Side-chain substitutions in a minibinder against BdlA

The target is the methyl-accepting transducer domain of the biofilm dispersion protein BdlA from Pseudomonas aeruginosa.

Target sequence: ADNAHQAHTLSTETRTVAEHGALIIQSAVEEMLKIANTLDASSLNIGELSQHSQQITSIVNTIREIAEQTNLLALNAAIEAARAGDQGRGFAVVADEVRQLAERTSKSTKEIADMIGRIQTGTRSVIDDMQHSQEQARRGVELANEAGAAILGIRESTHKVVEAVQQFSRTLNADL

Starting minibinder sequence: GPEEKRRKVEEGKRKIREAHADFIAKLGDIFDDDSLSVEEKKERIRAAHAEYMRRVDEIYAEVLS

Every structure and outcome here is a computer prediction, with no laboratory measurement behind it.

1. The F23L, K26Q mutant is predicted to bind less tightly than the starting design, which remains the running best. Both substitutions lie in the binder's first helix, where one trades an aromatic ring for a smaller branched side chain and the other removes a positive charge. Neither design can be placed reliably on the target, so contacts cannot explain the loss.

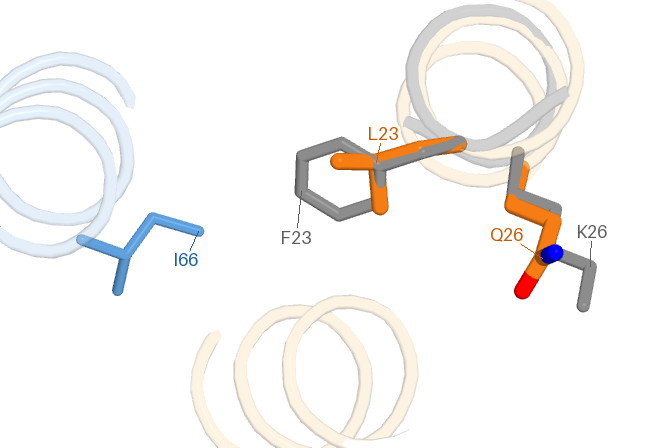
Binder substitutions F23L and K26Q with target Ile66, showing old side chains in gray, new ones in orange and target residues in blue. Only one of the repeated predictions is pictured each time, with dashes for its possible hydrogen bonds; a bond that most other predictions lack is treated as absent in the text.

2. For V38A, in the binder's second helix, the predicted verdict on binding is about steady. Alanine has less nonpolar surface than valine and generally suits a helix better, but the binder's position on the target is uncertain with either residue. The starting design is kept.

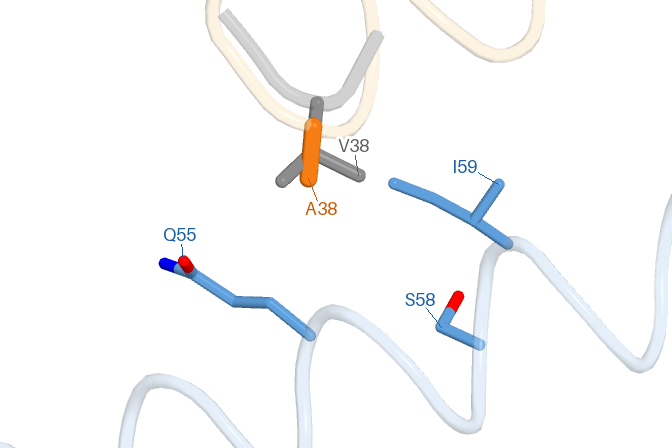
Binder substitution V38A with target Gln55, Ser58 and Ile59.

3. Benchmarked against the running best, the I59V mutant ranks higher for predicted binding. With one carbon removed from this second-helix side chain, the binder takes up a defined position, in which its Val59 just grazes target Val94. So light a contact hardly explains the gain, although the smaller residue may let its neighbors settle against the target. I59V is carried forward.

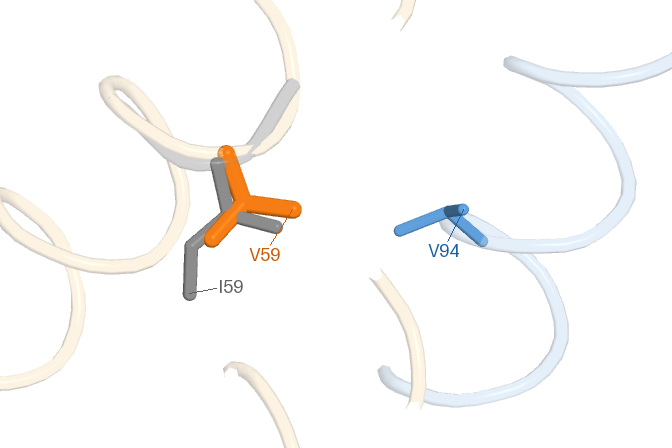
Binder substitution I59V with target Val94.

4. In the model, H20I appears to leave the binder far worse at binding the target. His20, in the binder's first helix, rests against target Leu101, whereas the mutant has no dependable placement. A hydrophobic residue might seem a natural partner for leucine, so the result suggests that the flat shape or the polar nitrogens of histidine matter here. His20 stays.

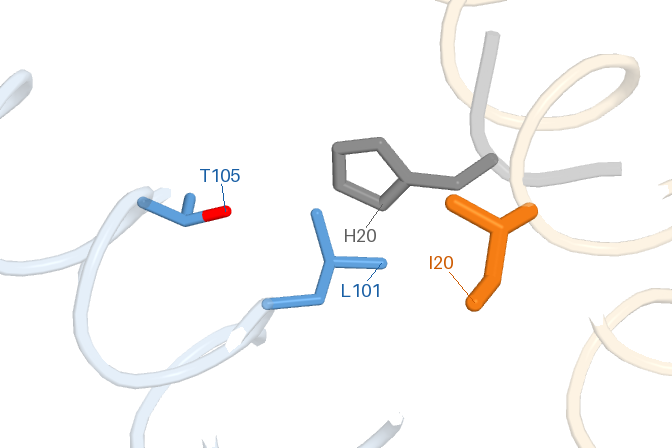
Binder substitution H20I with target Leu101 and Thr105.

5. In mutant V38L, predicted binding is roughly preserved. Binder Val38 touches target Gln55, and the longer leucine also reaches target Ser58 and Ile59. Farther along the second helix, binder Tyr60 gains contact with target Val98, and binder Val63 with target Val94. The added contacts bring no clear advantage, and the substitution is not kept.

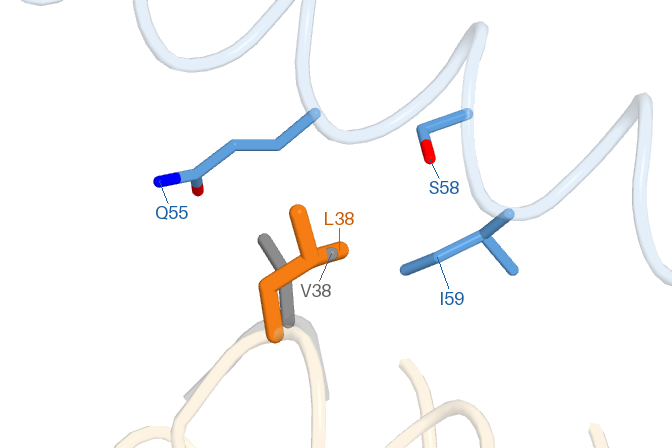
Binder substitution V38L with target Gln55, Ser58 and Ile59.

6. If H49W were made, binding would be expected to suffer. His49, midway along the binder's second helix, lies against target Ile66 and forms a hydrogen bond with target Thr70. With tryptophan, no reliable complex emerges. The larger ring system probably cannot fit the same space while presenting a polar atom to the threonine, and the running best stands.

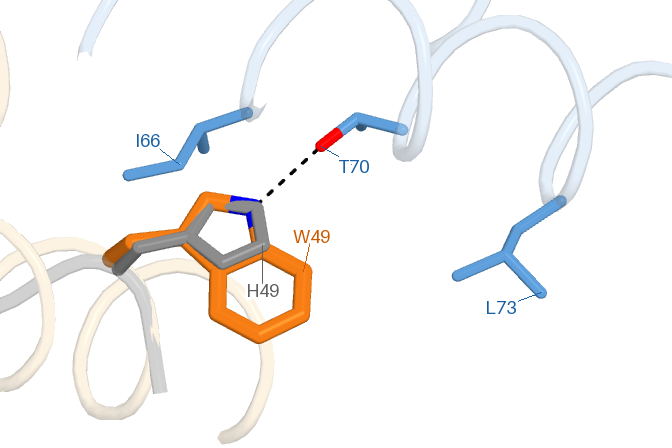
Binder substitution H49W with target Ile66, Thr70 and Leu73.

7. The Y60W mutant is predicted to bind far less tightly than the running best. Near the end of the binder's second helix, Tyr60 nestles into a nonpolar patch made of target Ala77, Phe91, Val94 and Ala95. Tryptophan is also aromatic, yet it leaves the binder without a settled position, perhaps because its broader ring matches the patch poorly. Tyr60 is retained.

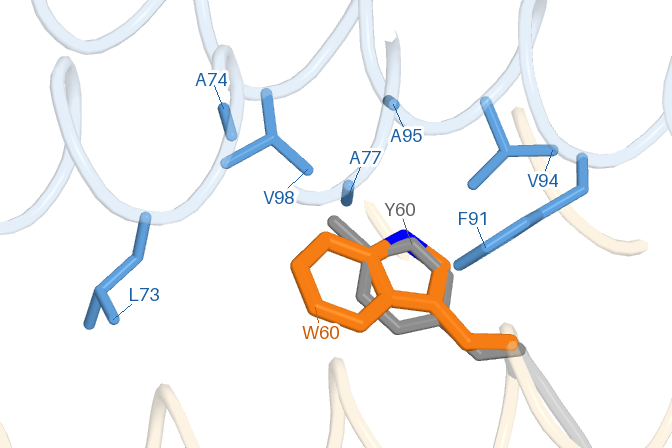
Binder substitution Y60W with target Leu73, Ala74, Ala77, Phe91, Val94, Ala95 and Val98.

8. For H20Y together with Y60L, the computed verdict is much weaker binding. Binder His20, beside target Leu101, becomes larger, while binder Tyr60 gives up the ring that meets target Phe91 and its neighbors. The mutant cannot be placed with confidence and is set aside. Crowding at one site and poor filling at the other are both plausible, but their effects cannot be separated.

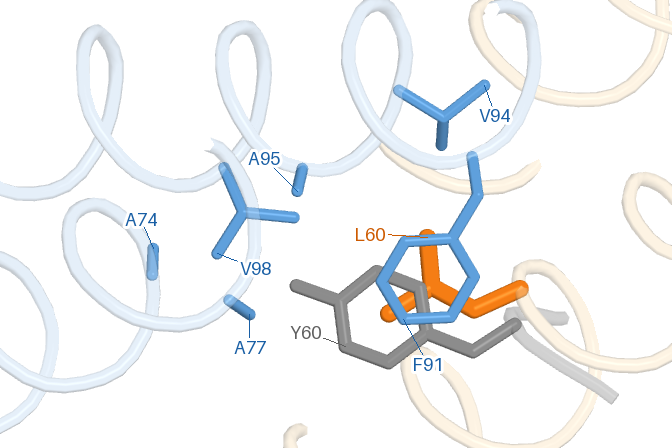
Binder substitution Y60L with target Ala74, Ala77, Phe91, Val94, Ala95 and Val98.

9. Set against the running best, the K5N mutant ranks about equally for predicted binding. Lys5, near the start of the binder's first helix, only brushes target Gln87, and the shorter asparagine finds no lasting partner. Binder Lys13, Met53 and Tyr60 pick up contacts with target Glu97, Leu73 and Val98, respectively, without evident benefit. The lysine seems to contribute little, and the running best is unchanged.

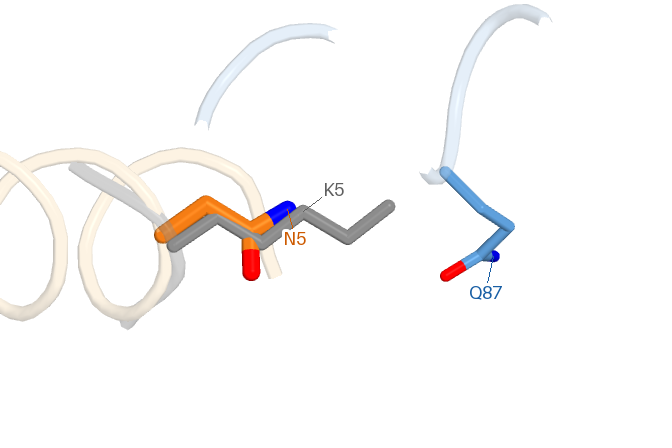
Binder substitution K5N with target Gln87.

10. As modelled, K42T leaves the binder scarcely better or worse at binding. Lys42, in the binder's second helix, hydrogen-bonds to target Ser58 and lies along that residue and target Thr62. The mutant docks differently, with its Thr42 against target Ala147. Because two different arrangements are being compared, the tie says little about the worth of the hydrogen bond. The substitution is not adopted.

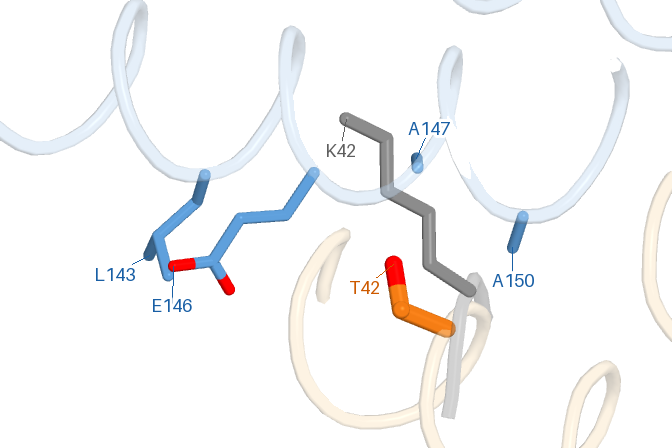
Binder substitution K42T, with the old binder laid onto the new pose, beside target Leu143, Glu146, Ala147 and Ala150.

11. In mutant I16V, predicted binding is enhanced. Ile16, in the binder's first helix, contacts target Val94, Glu97 and Val98, and of these the valine keeps only Val98. One reading is that isoleucine is a little too bulky for the helices to sit well together, while valine supplies a nonpolar contact in less space. I16V joins I59V in the running best.

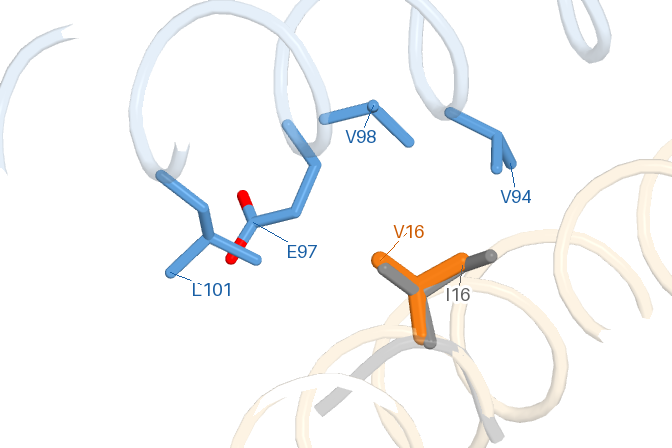
Binder substitution I16V with target Val94, Glu97, Val98 and Leu101.

12. If H20L and I24S were made together, binding would be expected to fall sharply. In the running best, binder His20 now hydrogen-bonds to target Thr105 as well as touching target Leu101, while binder Ile24, one helical turn away, has no persistent target contact. The mutant lacks a trustworthy placement and is dropped. Leucine cannot make the hydrogen bond, a likely cause given H20I, although serine could also destabilize the helix.

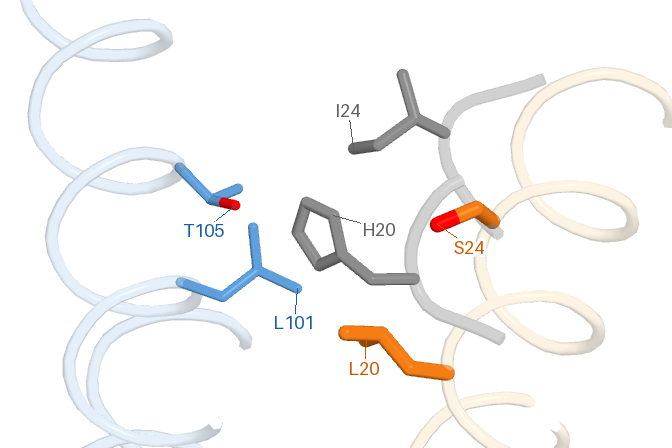
Binder substitutions H20L and I24S with target Leu101 and Thr105.

13. The K5Q, V9S mutant is predicted to bind far more tightly than the running best. Binder residue 5 has no stable target contact before or after, and binder Ser9 sits against target Gly90 and Val93 just as valine does. The difference appears farther along the first helix, where binder Lys13 and Arg17 both come to lie against target Glu97. A smaller residue 9 may let these positive side chains approach the acidic one, but neither substitution is tested alone. Both are carried forward.

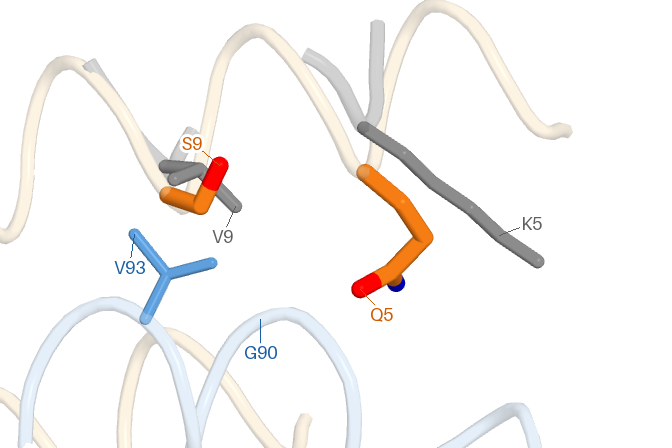
Binder substitutions V9S and K5Q with target Gly90 and Val93.

14. For H49Q, the predicted verdict is weaker binding. Like binder His49, the glutamine touches target Ile66 and hydrogen-bonds to target Thr70, so the local contacts do not account for the decline. Elsewhere, binder Arg17 loses its packing against target Glu97. The rigid ring may hold the helices in place better than a flexible amide does, and His49 is kept.

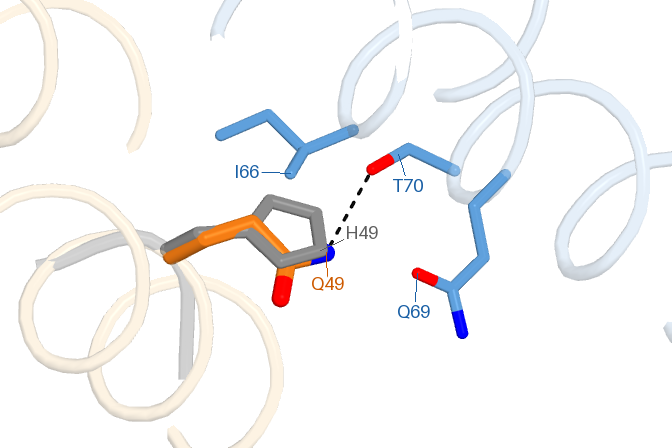
Binder substitution H49Q with target Ile66, Gln69 and Thr70.

15. Compared with the running best, the H49M, Y60M mutant ranks far lower for predicted binding. Methionine is a poor replacement for the hydrogen bond from binder His49 to target Thr70, and it lacks the flat face that binder Tyr60 offers the patch around target Phe91. No convincing complex forms, and the mutant is discarded. Flexible chains may be unable to stand in for these rings, though the share of each substitution is unknown.

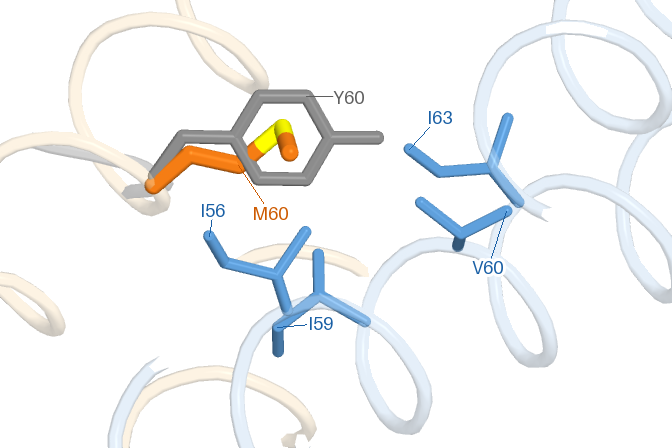
Binder substitution Y60M, with the old binder laid onto the new pose, beside target Ile56, Ile59, Val60 and Ile63.

16. In the model, K42Q with H49I appears to make the binder much worse at binding. Binder Lys42 and His49 hydrogen-bond to target Ser58 and Thr70, respectively, and with both replaced the binder's position becomes uncertain. Suspicion falls on the nonpolar isoleucine, since H49W and H49Q are each unfavorable alone, but K42Q may contribute. Neither is kept.

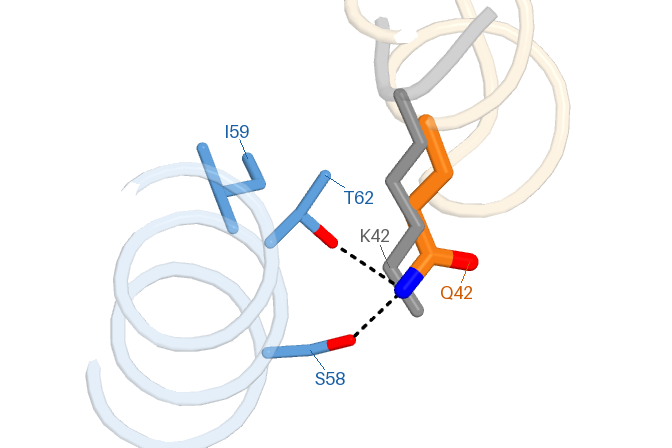
Binder substitution K42Q with target Ser58, Ile59 and Thr62.

17. In mutant K42T, now made on the current running best, predicted binding is about preserved. Threonine loses the lysine's hydrogen bond to target Ser58 and only skims target Thr62. Meanwhile, binder Val38 gains contact with target Ile59, and binder Arg46 forms a salt bridge with target Glu65. These gains may offset the loss, or the lysine's bond may simply be worth little. The running best stands.

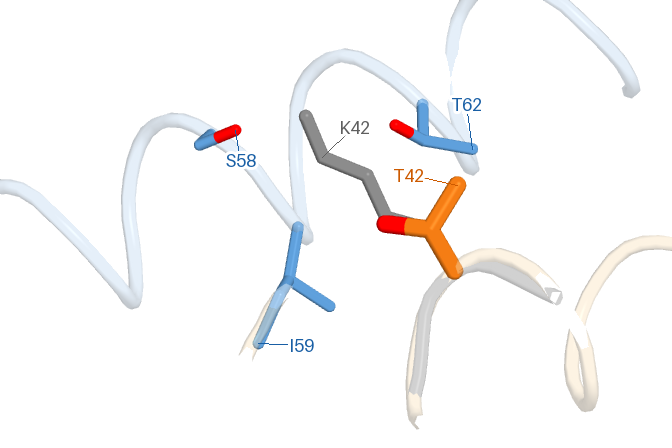
Binder substitution K42T with target Ser58, Ile59 and Thr62.

18. If Y60F and V63F were made together, binding would be expected to be severely compromised. Binder Tyr60 loses only its hydroxyl, while binder Val63, which rests on target Gly90, becomes a bulky aromatic residue. The mutant has no well-defined placement and is not kept. Glycine allows a close approach that a large ring could obstruct, but a role for the tyrosine hydroxyl cannot be excluded.

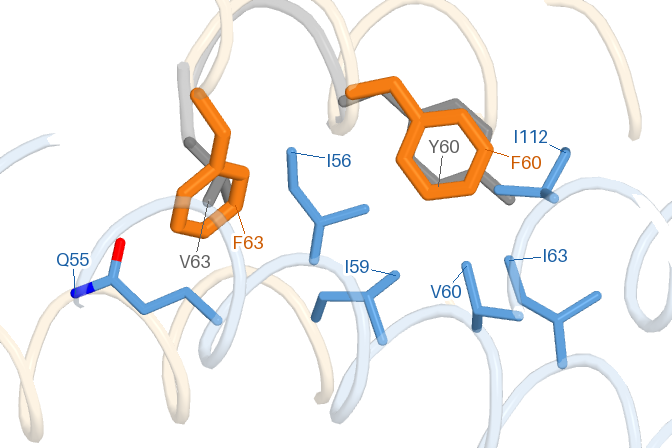
Binder substitutions Y60F and V63F, with the old binder laid onto the new pose, beside target Gln55, Ile56, Ile59, Val60, Ile63 and Ile112.

The best design overall carries K5Q, V9S, I16V and I59V. It ranks far above the starting design for predicted binding, and its interface is modelled with moderate confidence.

Final sequence: GPEEQRRKSEEGKRKVREAHADFIAKLGDIFDDDSLSVEEKKERIRAAHAEYMRRVDEVYAEVLS

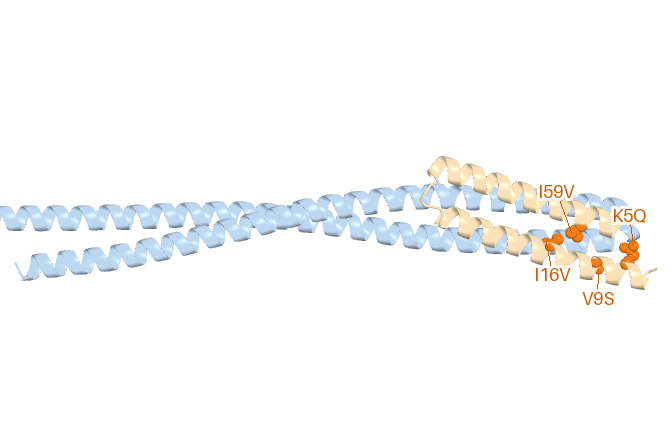
The whole final complex, with the target in pale blue, the binder in pale orange and side chains that differ from the start as orange spheres.

For this target, the predictions favor two binder helices lying along a mostly nonpolar helical surface, with three ring-bearing residues as apparent anchors. Binder His20 meets target Leu101 and Thr105, and binder His49 meets target Ile66 and Thr70, each combining nonpolar packing with a hydrogen bond to threonine. Binder Tyr60 covers target Ala77, Phe91, Val94 and Ala95.

Around these, binder Phe23, Leu27, Phe31 and Ile45 cover the strip of target Ile59, Ile63 and Ile66, while binder Met53, Val56 and Leu64 meet target Leu73, Val98 and Phe91, respectively. Binder Lys13 and Arg17 bring positive charge to target Glu97, the arginine forming a salt bridge. None of these supporting residues is tested alone.

The predictions also favor modest size near target Gly90 to Val98: valine over isoleucine at binder positions 16 and 59, and serine at position 9 when accompanied by Gln5. Binder positions 5, 38 and 42 tolerate the single substitutions tried, and extra contacts alone do not ensure a gain. The changes to avoid are replacing either anchoring histidine or Tyr60, even with another aromatic residue, and, less certainly, adding bulk at binder position 63.